# Mutating a minibinder against a universal stress protein

The target is a universal stress protein from Betaproteobacteria.

Target sequence: MSTYHQILVPVDGSPTSQKALDEAIRLAQLTGARLRLVHVVDELSYVNGFEPAMNYLNEIIPLMREAGEKLLAHERQKALDKGVEVDSVLIVEGPGRICDHVAEQARHVKADLIVVGSHGRRGIGRVLLGSDAEQIVRHAPVPVLVVRGGEAAA

Starting binder sequence: SDEEEMEALLEILELLERYNILSEKIVDRIERRMEEITKEQGKYSEDMEKGKRVIEVLRERIAAQ

Backbone model:
Amino acid sequence: MSTYHQILVPVDGSPTSQKALDEAIRLAQLTGARLRLVHVVDELSYVNGFEPAMNYLNEIIPLMREAGEKLLAHERQKALDKGVEVDSVLIVEGPGRICDHVAEQARHVKADLIVVGSHGRRGIGRVLLGSDAEQIVRHAPVPVLVVRGGEAAA
Amino acid sequence: SDEEEMEALLEILELLERYNILSEKIVDRIERRMEEITKEQGKYSEDMEKGKRVIEVLRERIAAQ
Repeated sequence: MSTYHQILVPVDGSPTSQKALDEAIRLAQLTGARLRLVHVVDELSYVNGFEPAMNYLNEIIPLMREAGEKLLAHERQKALDKGVEVDSVLIVEGPGRICDHVAEQARHVKADLIVVGSHGRRGIGRVLLGSDAEQIVRHAPVPVLVVRGGEAAA
Repeated sequence: SDEEEMEALLEILELLERYNILSEKIVDRIERRMEEITKEQGKYSEDMEKGKRVIEVLRERIAAQ
């Protein structure tokens, strides 16, 4: 019988992202799958290339990298505490949308499932599916499990 | 333009908040520039209003360290 072997989990520290990770951990425990966590530092493209803002952005990129690594270390530990094999990747610099990076990572690790929260850090309240999650579903090369939170993140 | 710069500065403040980057130096520099733009324009923009709220949150977190 077929089962999941490699699950990709986009994470951003939001409540819905944390619920998605919890669900992915439970699935990994049931199936023996391993996890890859991915965090993409987004929204740099809007500021990128605007010369007055680039000085600030260049100053904070190393700090965002450090914060992203800490987030991933924390989220990896949650899986490790449950006996689940896990690794992670941080994407800070590079062109493309979050969904493009997620799709690329899914192909790279030969993921057979993506588990994603319905909203991210900028939750939009009553919208059923946040724009990043919608784009991930639209462009995913594999099945996607969307995990809903009870509340939108702020 | 000044409007474009104000919008970019607000985006940077929001990044600082999201990633919990607590640097008084960076916050102070951004606030100073946003205040300069507001003074030059002679009006208090929506982006400036949002920026002040984010700055208040960041400063509270810095003080709590």

All structures and binding effects described here are computed predictions, not measurements.

## The first helix and its neighbors

The first variant changes the binder's glutamate 11 to aspartate, glutamate 14 to lysine, leucine 16 to glycine and tyrosine 19 to arginine. It is predicted to perform worse than the starting design, which remains the incumbent, or best design so far.

Originally, Glu14 forms a salt bridge with target Arg122, and Tyr19 hydrogen-bonds to target His39. The mutations bring positive charge toward target arginines and put flexible glycine in a helix. Either could hurt, but the variant has no reliable bound structure to inspect.

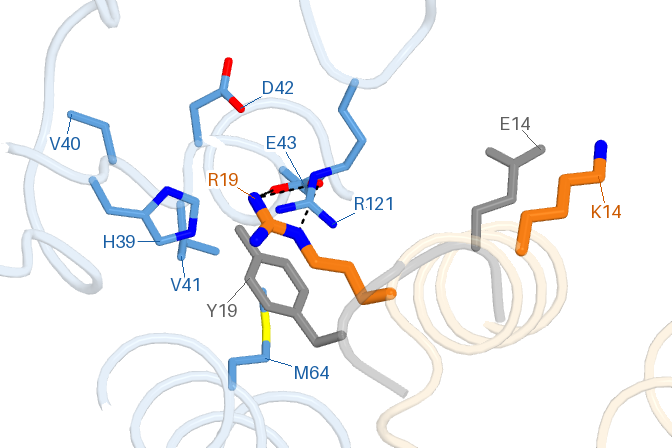
Tyrosine 19 to arginine and glutamate 14 to lysine, with old side chains gray, new ones orange, and target residues including His39, Glu43 and Arg121 blue. Throughout, dashed lines are the polar contacts of just the one model drawn; the text follows the consensus of the predictions, so the two can differ.

Mutating isoleucine 12 to tyrosine is predicted to lower affinity. Ile12 rests against target Ala53 and Tyr56, whereas the variant cannot be placed with confidence. A larger, polar-tipped ring may fit poorly on this hydrophobic patch, and isoleucine stays.

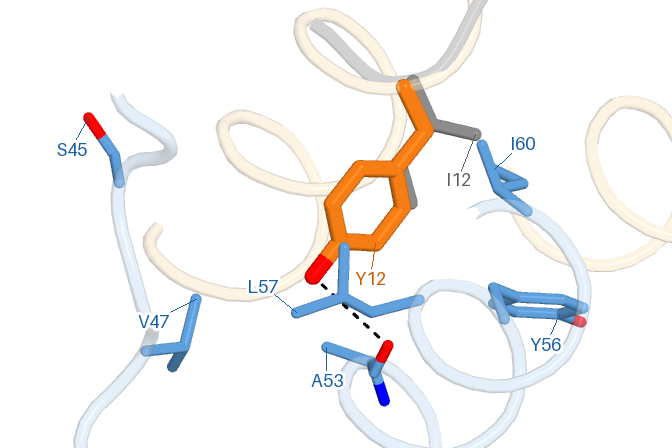
Isoleucine 12 to tyrosine, near target Ala53, Tyr56 and Leu57.

The next variant changes arginine 18 to glutamine and isoleucine 26 to leucine. The computed verdict is stabilizing for binding, and it becomes the incumbent.

Arg18 pairs with target Glu43 but also lies close to the target's positive Arg121 and Arg122. Neutral Gln18 gives up the salt bridge and hydrogen-bonds to Arg121. On the binder's second helix, residue 26 moves from target Glu59 and Ile60 to Tyr56. Relief of repulsion is a plausible benefit, though either mutation could be responsible.

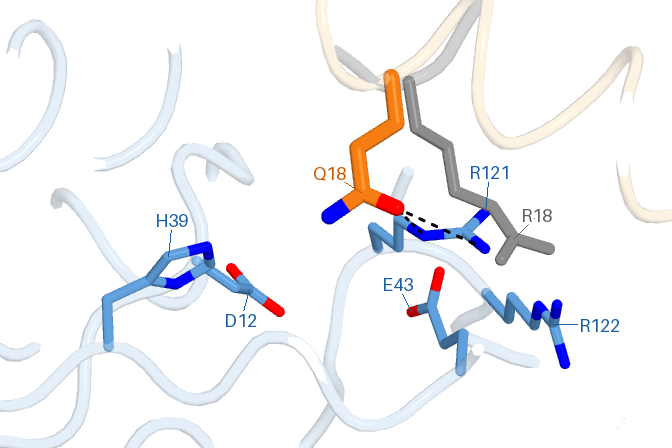
Arginine 18 to glutamine, beside target Glu43, Arg121 and Arg122.

For glutamate 11 to leucine, leucine 15 to valine, leucine 16 to tyrosine and glutamine 18 to serine together, the bottom line is far poorer predicted binding. In the incumbent, Leu15 lies against target Glu43, Ile60 and Met64, and Leu16 also meets Ile60. Shortening one while enlarging the other may spoil the fit, but no dependable pose emerges, and the set is dropped.

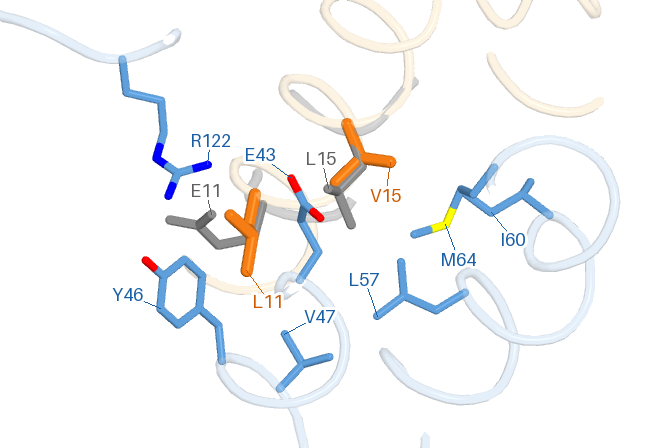
Leucine 15 to valine and glutamate 11 to leucine, with target Val47, Ile60 and Met64.

Changing only glutamate 11 to threonine would probably leave modelled binding about the same. Glu11 grazes target Tyr46 and Val47, while threonine, with its small methyl-bearing branch, settles against Val47. That closer contact brings no clear gain, so the incumbent stands.

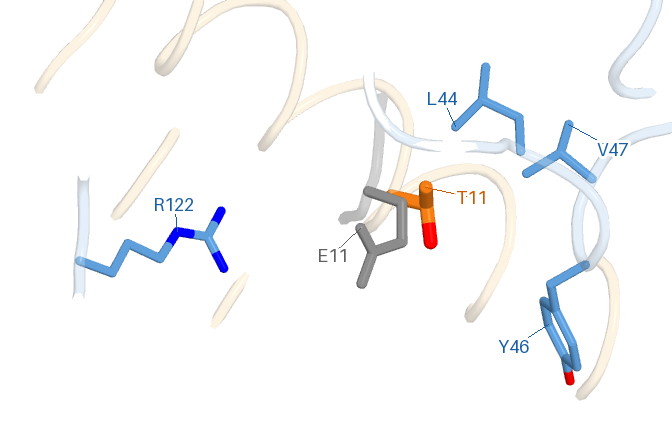
Glutamate 11 to threonine, near target Leu44, Tyr46 and Val47.

The leucine 16 to methionine variant is predicted to perform better than the incumbent and replaces it. Both side chains contact target Ile60. Elsewhere, binder Ile21 now reaches Ile60 too, while binder Glu14 loses its salt bridge to target Arg122. Unbranched, flexible methionine may let the hydrophobic side chains settle together more comfortably.

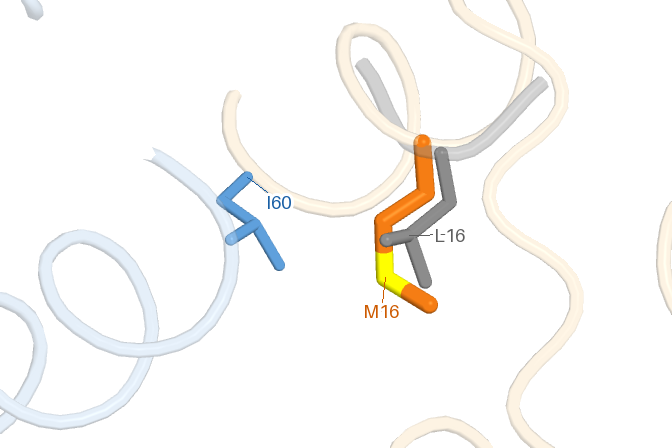
Leucine 16 to methionine, beside target Ile60.

Combining glutamate 11 to threonine with glutamine 18 to glutamate is computed to enhance affinity, and both are carried forward. Residue 11, which in the Met16 design touches target Leu44, switches to Val47. Residue 18 trades its contact with target Arg121 for a salt bridge to Arg122, although it sits near the target's negative Glu43. Threonine's earlier neutrality points toward Glu18 as the contributor, but that comparison predates Met16.

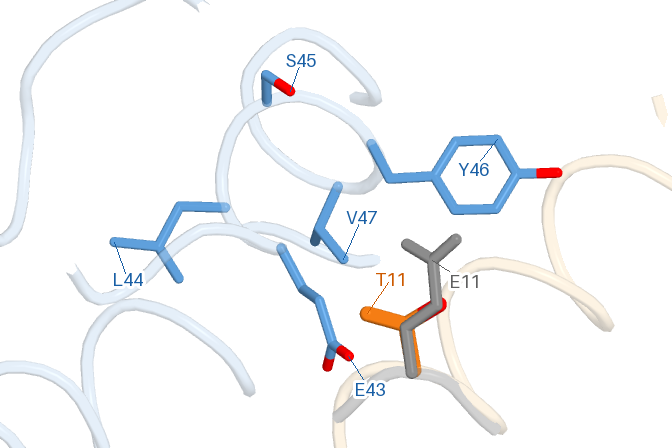
Glutamate 11 to threonine, with target Glu43, Leu44 and Val47.

## Along the first helix, from target Phe50 to His39

Next come leucine 9 to asparagine and glutamate 18 to glutamine. The predicted verdict is strongly destabilizing for binding, and neither is kept. Leu9 leans on target Tyr56, but the smaller, polar Asn9 only brushes Ala53 and Tyr56. Gln18 exchanges the salt bridge with target Arg122 for a hydrogen bond to Arg121. This pair alone cannot separate the two effects.

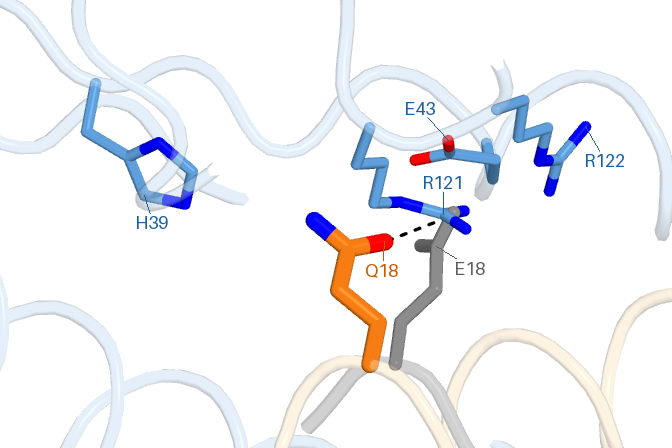
Glutamate 18 to glutamine, near target Glu43, Arg121 and Arg122.

The upshot of alanine 8 to tyrosine with glutamate 18 to glutamine is poorer predicted binding. Ala8 sits against target Val47 and Phe50, whereas Tyr8 leaves Phe50 and spreads across Leu44, Val47, Ala53, Met54 and Leu57. Meanwhile, binder Glu4 loses target Phe50, binder Ile12 loses target Val47, and residue 18 loses its salt bridge. The large ring may gain its contacts at its neighbors' expense, and the incumbent holds.

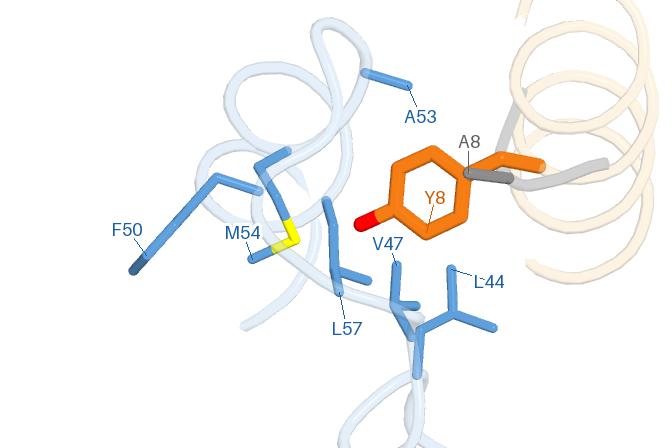
Alanine 8 to tyrosine, among target Val47, Phe50, Ala53 and Leu57.

If the binder took tyrosine 19 to methionine and arginine 33 to glutamate, binding would be expected to suffer badly. Tyr19 hydrogen-bonds to target His39 and nestles among His39, Val41, Met64, Ala67 and Arg121. Methionine retains only Val41 and Met64, and binder Glu5, Thr11 and Leu15 also lose contacts. Glu33 gains a hydrogen bond to target Tyr56, which Arg33 merely skims. Losing tyrosine's ring and hydroxyl seems the likelier problem in this discarded pair.

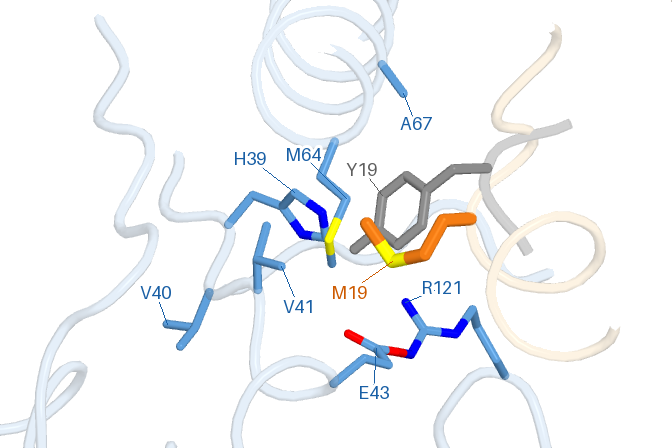
Tyrosine 19 to methionine, with target His39, Val41, Met64 and Ala67.

## The third helix

The arginine 61 to lysine variant is predicted to perform worse than the incumbent. Both side chains are positive, and neither makes lasting contact with the target, so the interface contacts do not explain the result. Arginine is retained.

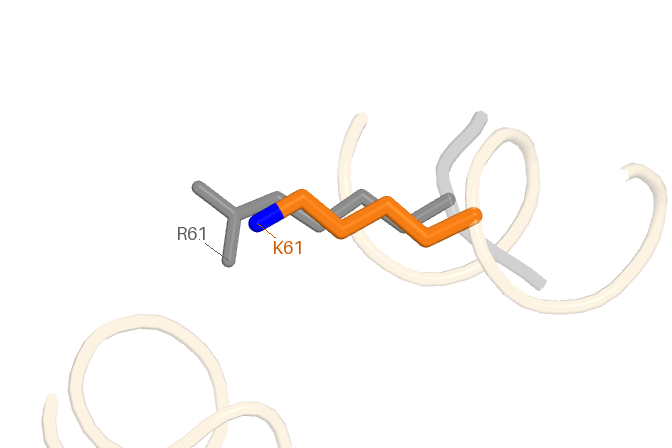
Arginine 61 to lysine, with no target residue near enough to draw.

## The center and edges of the binding face

Leucine 15 to proline with tyrosine 19 to glutamine is computed to lower affinity sharply. Leu15 normally covers target Ile60 and Met64, and Tyr19 extends that coverage toward His39. Proline lacks the backbone hydrogen needed within a helix, and glutamine offers no aromatic surface. Both could contribute, though the rejected variant yields no trustworthy complex.

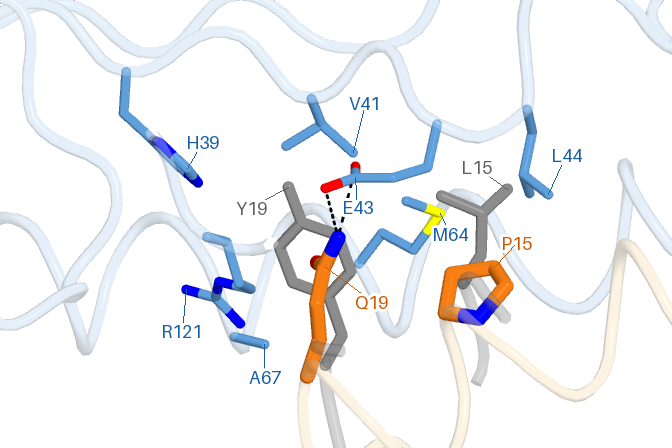
Tyrosine 19 to glutamine and leucine 15 to proline, near target His39, Glu43 and Met64.

Another variant changes serine 1 to tryptophan and arginine 29 to histidine. Its modelled effect is strongly destabilizing for binding, and it is set aside. Ser1 lightly touches target Phe50, while Trp1 finds no steady partner. His29 stays against target Tyr56 but lacks arginine's salt bridge to Glu59, and binder Glu5 loses target Pro52. Histidine is shorter and mostly uncharged, which makes the missing bridge a reasonable suspect.

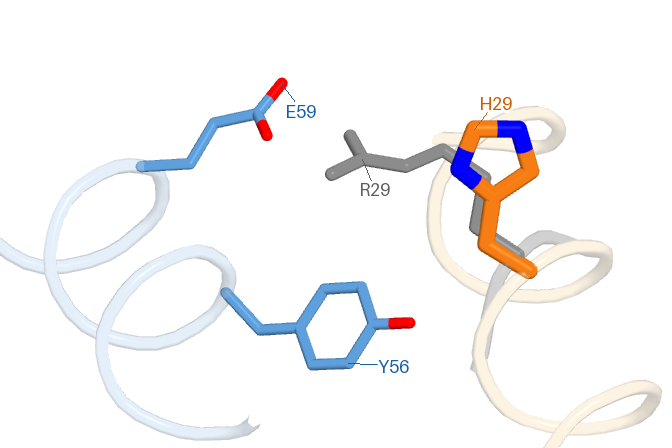
Arginine 29 to histidine, beside target Tyr56 and Glu59.

For leucine 9 to asparagine alone, the bottom line is far poorer predicted binding. Packing against target Tyr56 again dwindles to a glancing contact with Ala53 and Tyr56. In this incumbent, which stays in place, the mutation is therefore harmful without any change at position 18. The present arrangement may depend on leucine covering the aromatic ring.

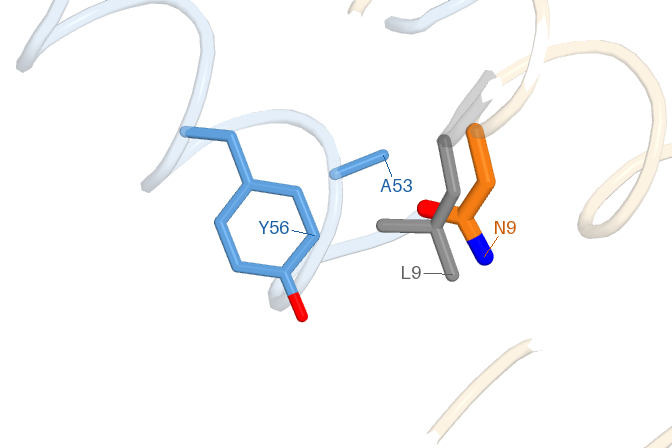
Leucine 9 to asparagine, near target Ala53 and Tyr56.

Mutating glutamate 5 to leucine would probably compromise modelled binding. Leucine preserves the contacts with target Phe50 and Pro52 and adds Ala53. However, binder Ile12, Ile21 and Arg29 lose their packing against target Val47, Ile60 and Tyr56, respectively. A local hydrophobic gain seems to disturb the wider fit, and Glu5 remains.

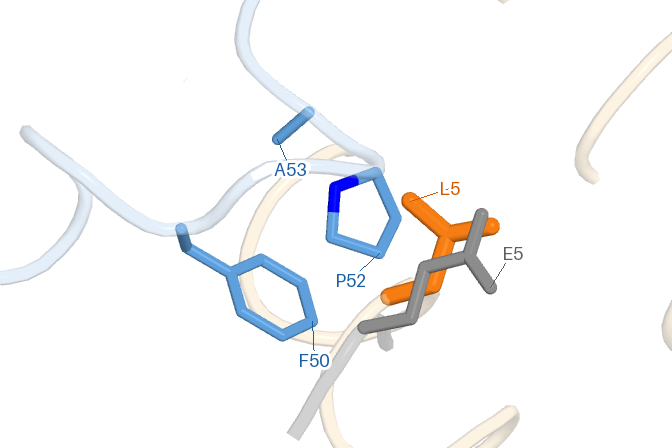
Glutamate 5 to leucine, with target Phe50, Pro52 and Ala53.

A variant combining glutamate 4 to glycine, glutamate 7 to arginine, leucine 9 to asparagine and glutamate 18 to glutamine is predicted to enhance affinity. It becomes the incumbent with all four mutations.

Gly4 and Asn9 keep only faint contact where their predecessors meet target Phe50 and Tyr56. Arg7 lies against target Tyr46 in place of Glu7's hydrogen bond, and Gln18 rests on target Arg121 without the bridge to Arg122. These contacts do not readily explain the gain. Reduced negative charge may help, including near target Glu43, but no mutation can be singled out. Evidently, the cost of Asn9 can be offset or altered by the surrounding sequence.

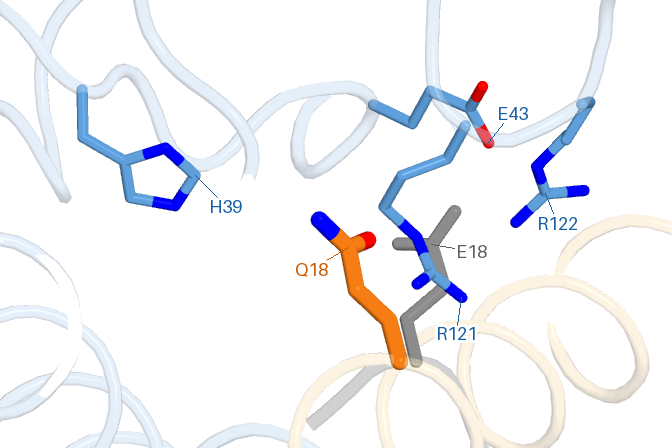
Glutamate 18 to glutamine, with target His39, Glu43, Arg121 and Arg122.

## The first two helices and their connecting loop

Together, glutamate 14 to aspartate, tyrosine 19 to leucine, isoleucine 30 to phenylalanine and arginine 33 to isoleucine are computed to lower affinity greatly. In the incumbent, Glu14 again pairs with target Arg122, Tyr19 bonds to target His39, and Ile30 meets target Tyr56. A shorter acid, a missing hydroxyl and a bulkier ring could each disrupt these interactions. With the variant's placement uncertain, the cause stays open, and none is adopted.

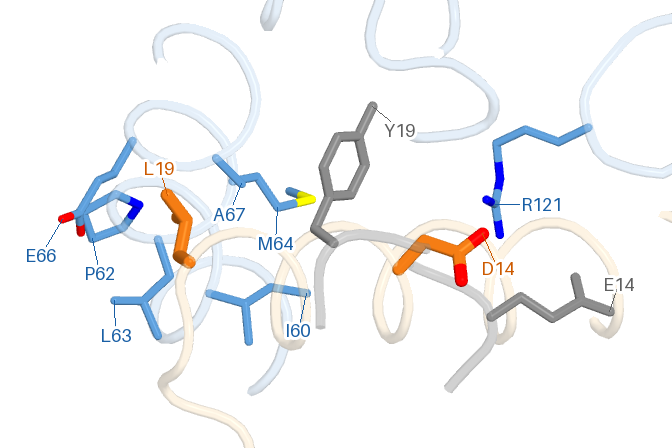
Tyrosine 19 to leucine and glutamate 14 to aspartate, overlaid on the incumbent's pose, with target Leu63, Met64, Ala67 and Arg121.

For glutamate 17 to alanine with isoleucine 21 to tryptophan, the predicted verdict is strongly destabilizing for binding. Residue 17 has no stable target contact in either form. In the loop, Ile21 touches target Ile60 and Leu63, and tryptophan adds Glu43 and Met64, but the binder shifts. Its Asn9 gains a hydrogen bond to target Tyr56, while its Glu5 leaves target Phe50 for Pro52 and its Thr11 loses target Glu43 and Val47. The bulky ring may push the binder out of position, and the incumbent is kept.

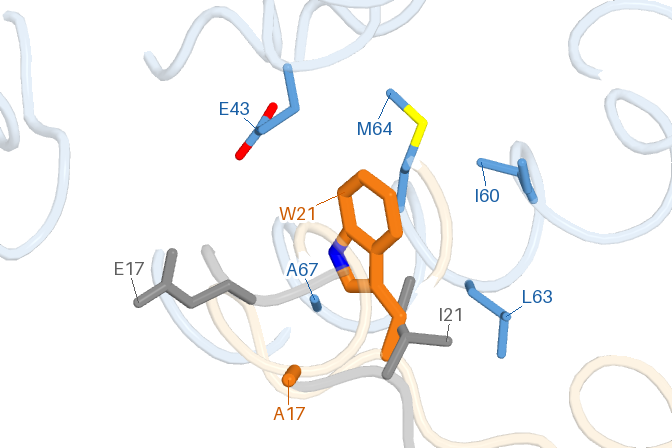
Isoleucine 21 to tryptophan and glutamate 17 to alanine, near target Ile60, Leu63 and Met64.

## The whole interface

The best design overall carries Gly4, Arg7, Asn9, Thr11, Met16, Gln18 and Leu26, and is predicted to bind far better than the start, with a confidently modelled interface.

Final binder sequence: SDEGEMRANLTILELMEQYNILSEKLVDRIERRMEEITKEQGKYSEDMEKGKRVIEVLRERIAAQ

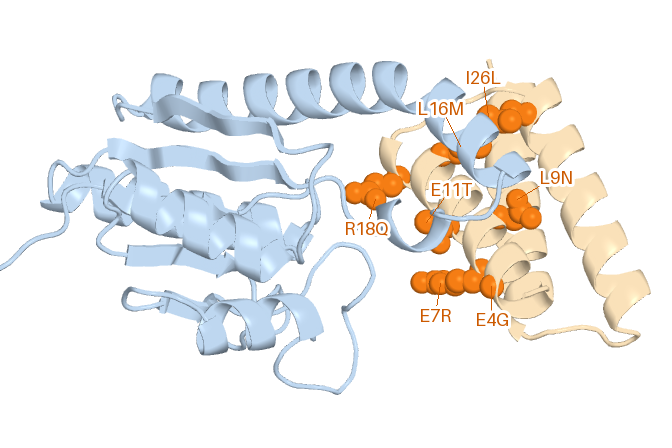
The final complex, with the target pale blue, the binder pale orange and side chains that differ from the start as orange spheres.

The predictions favor a binder face of medium-sized hydrophobic side chains. Binder Ile12, Leu15, Met16 and Ile21 cover target Val47, Tyr56, Leu57, Ile60, Leu63 and Met64, while binder Leu26 and Ile30 also meet Tyr56. Methionine at position 16 is the only improvement isolated by a single mutation. Small Ala8 and Thr11 fit against target Phe50 and Val47.

Around that core, the favored designs keep tyrosine at binder position 19 for its ring and its hydrogen bond to target His39, and arginine at 29 to reach target Glu59. Near the target's Arg121 and Arg122, they carry glutamate at 14 and glutamine or glutamate, rather than arginine, at 18. These preferences are inferred from combined mutations.

The predictions disfavor variants with large aromatics at binder positions 8, 12 or 21, helix breakers at 15 or 16, or replacements for Tyr19. They also caution against gaining local contacts at the expense of the wider fit, and against using Asn9 without the mutations that accompany it.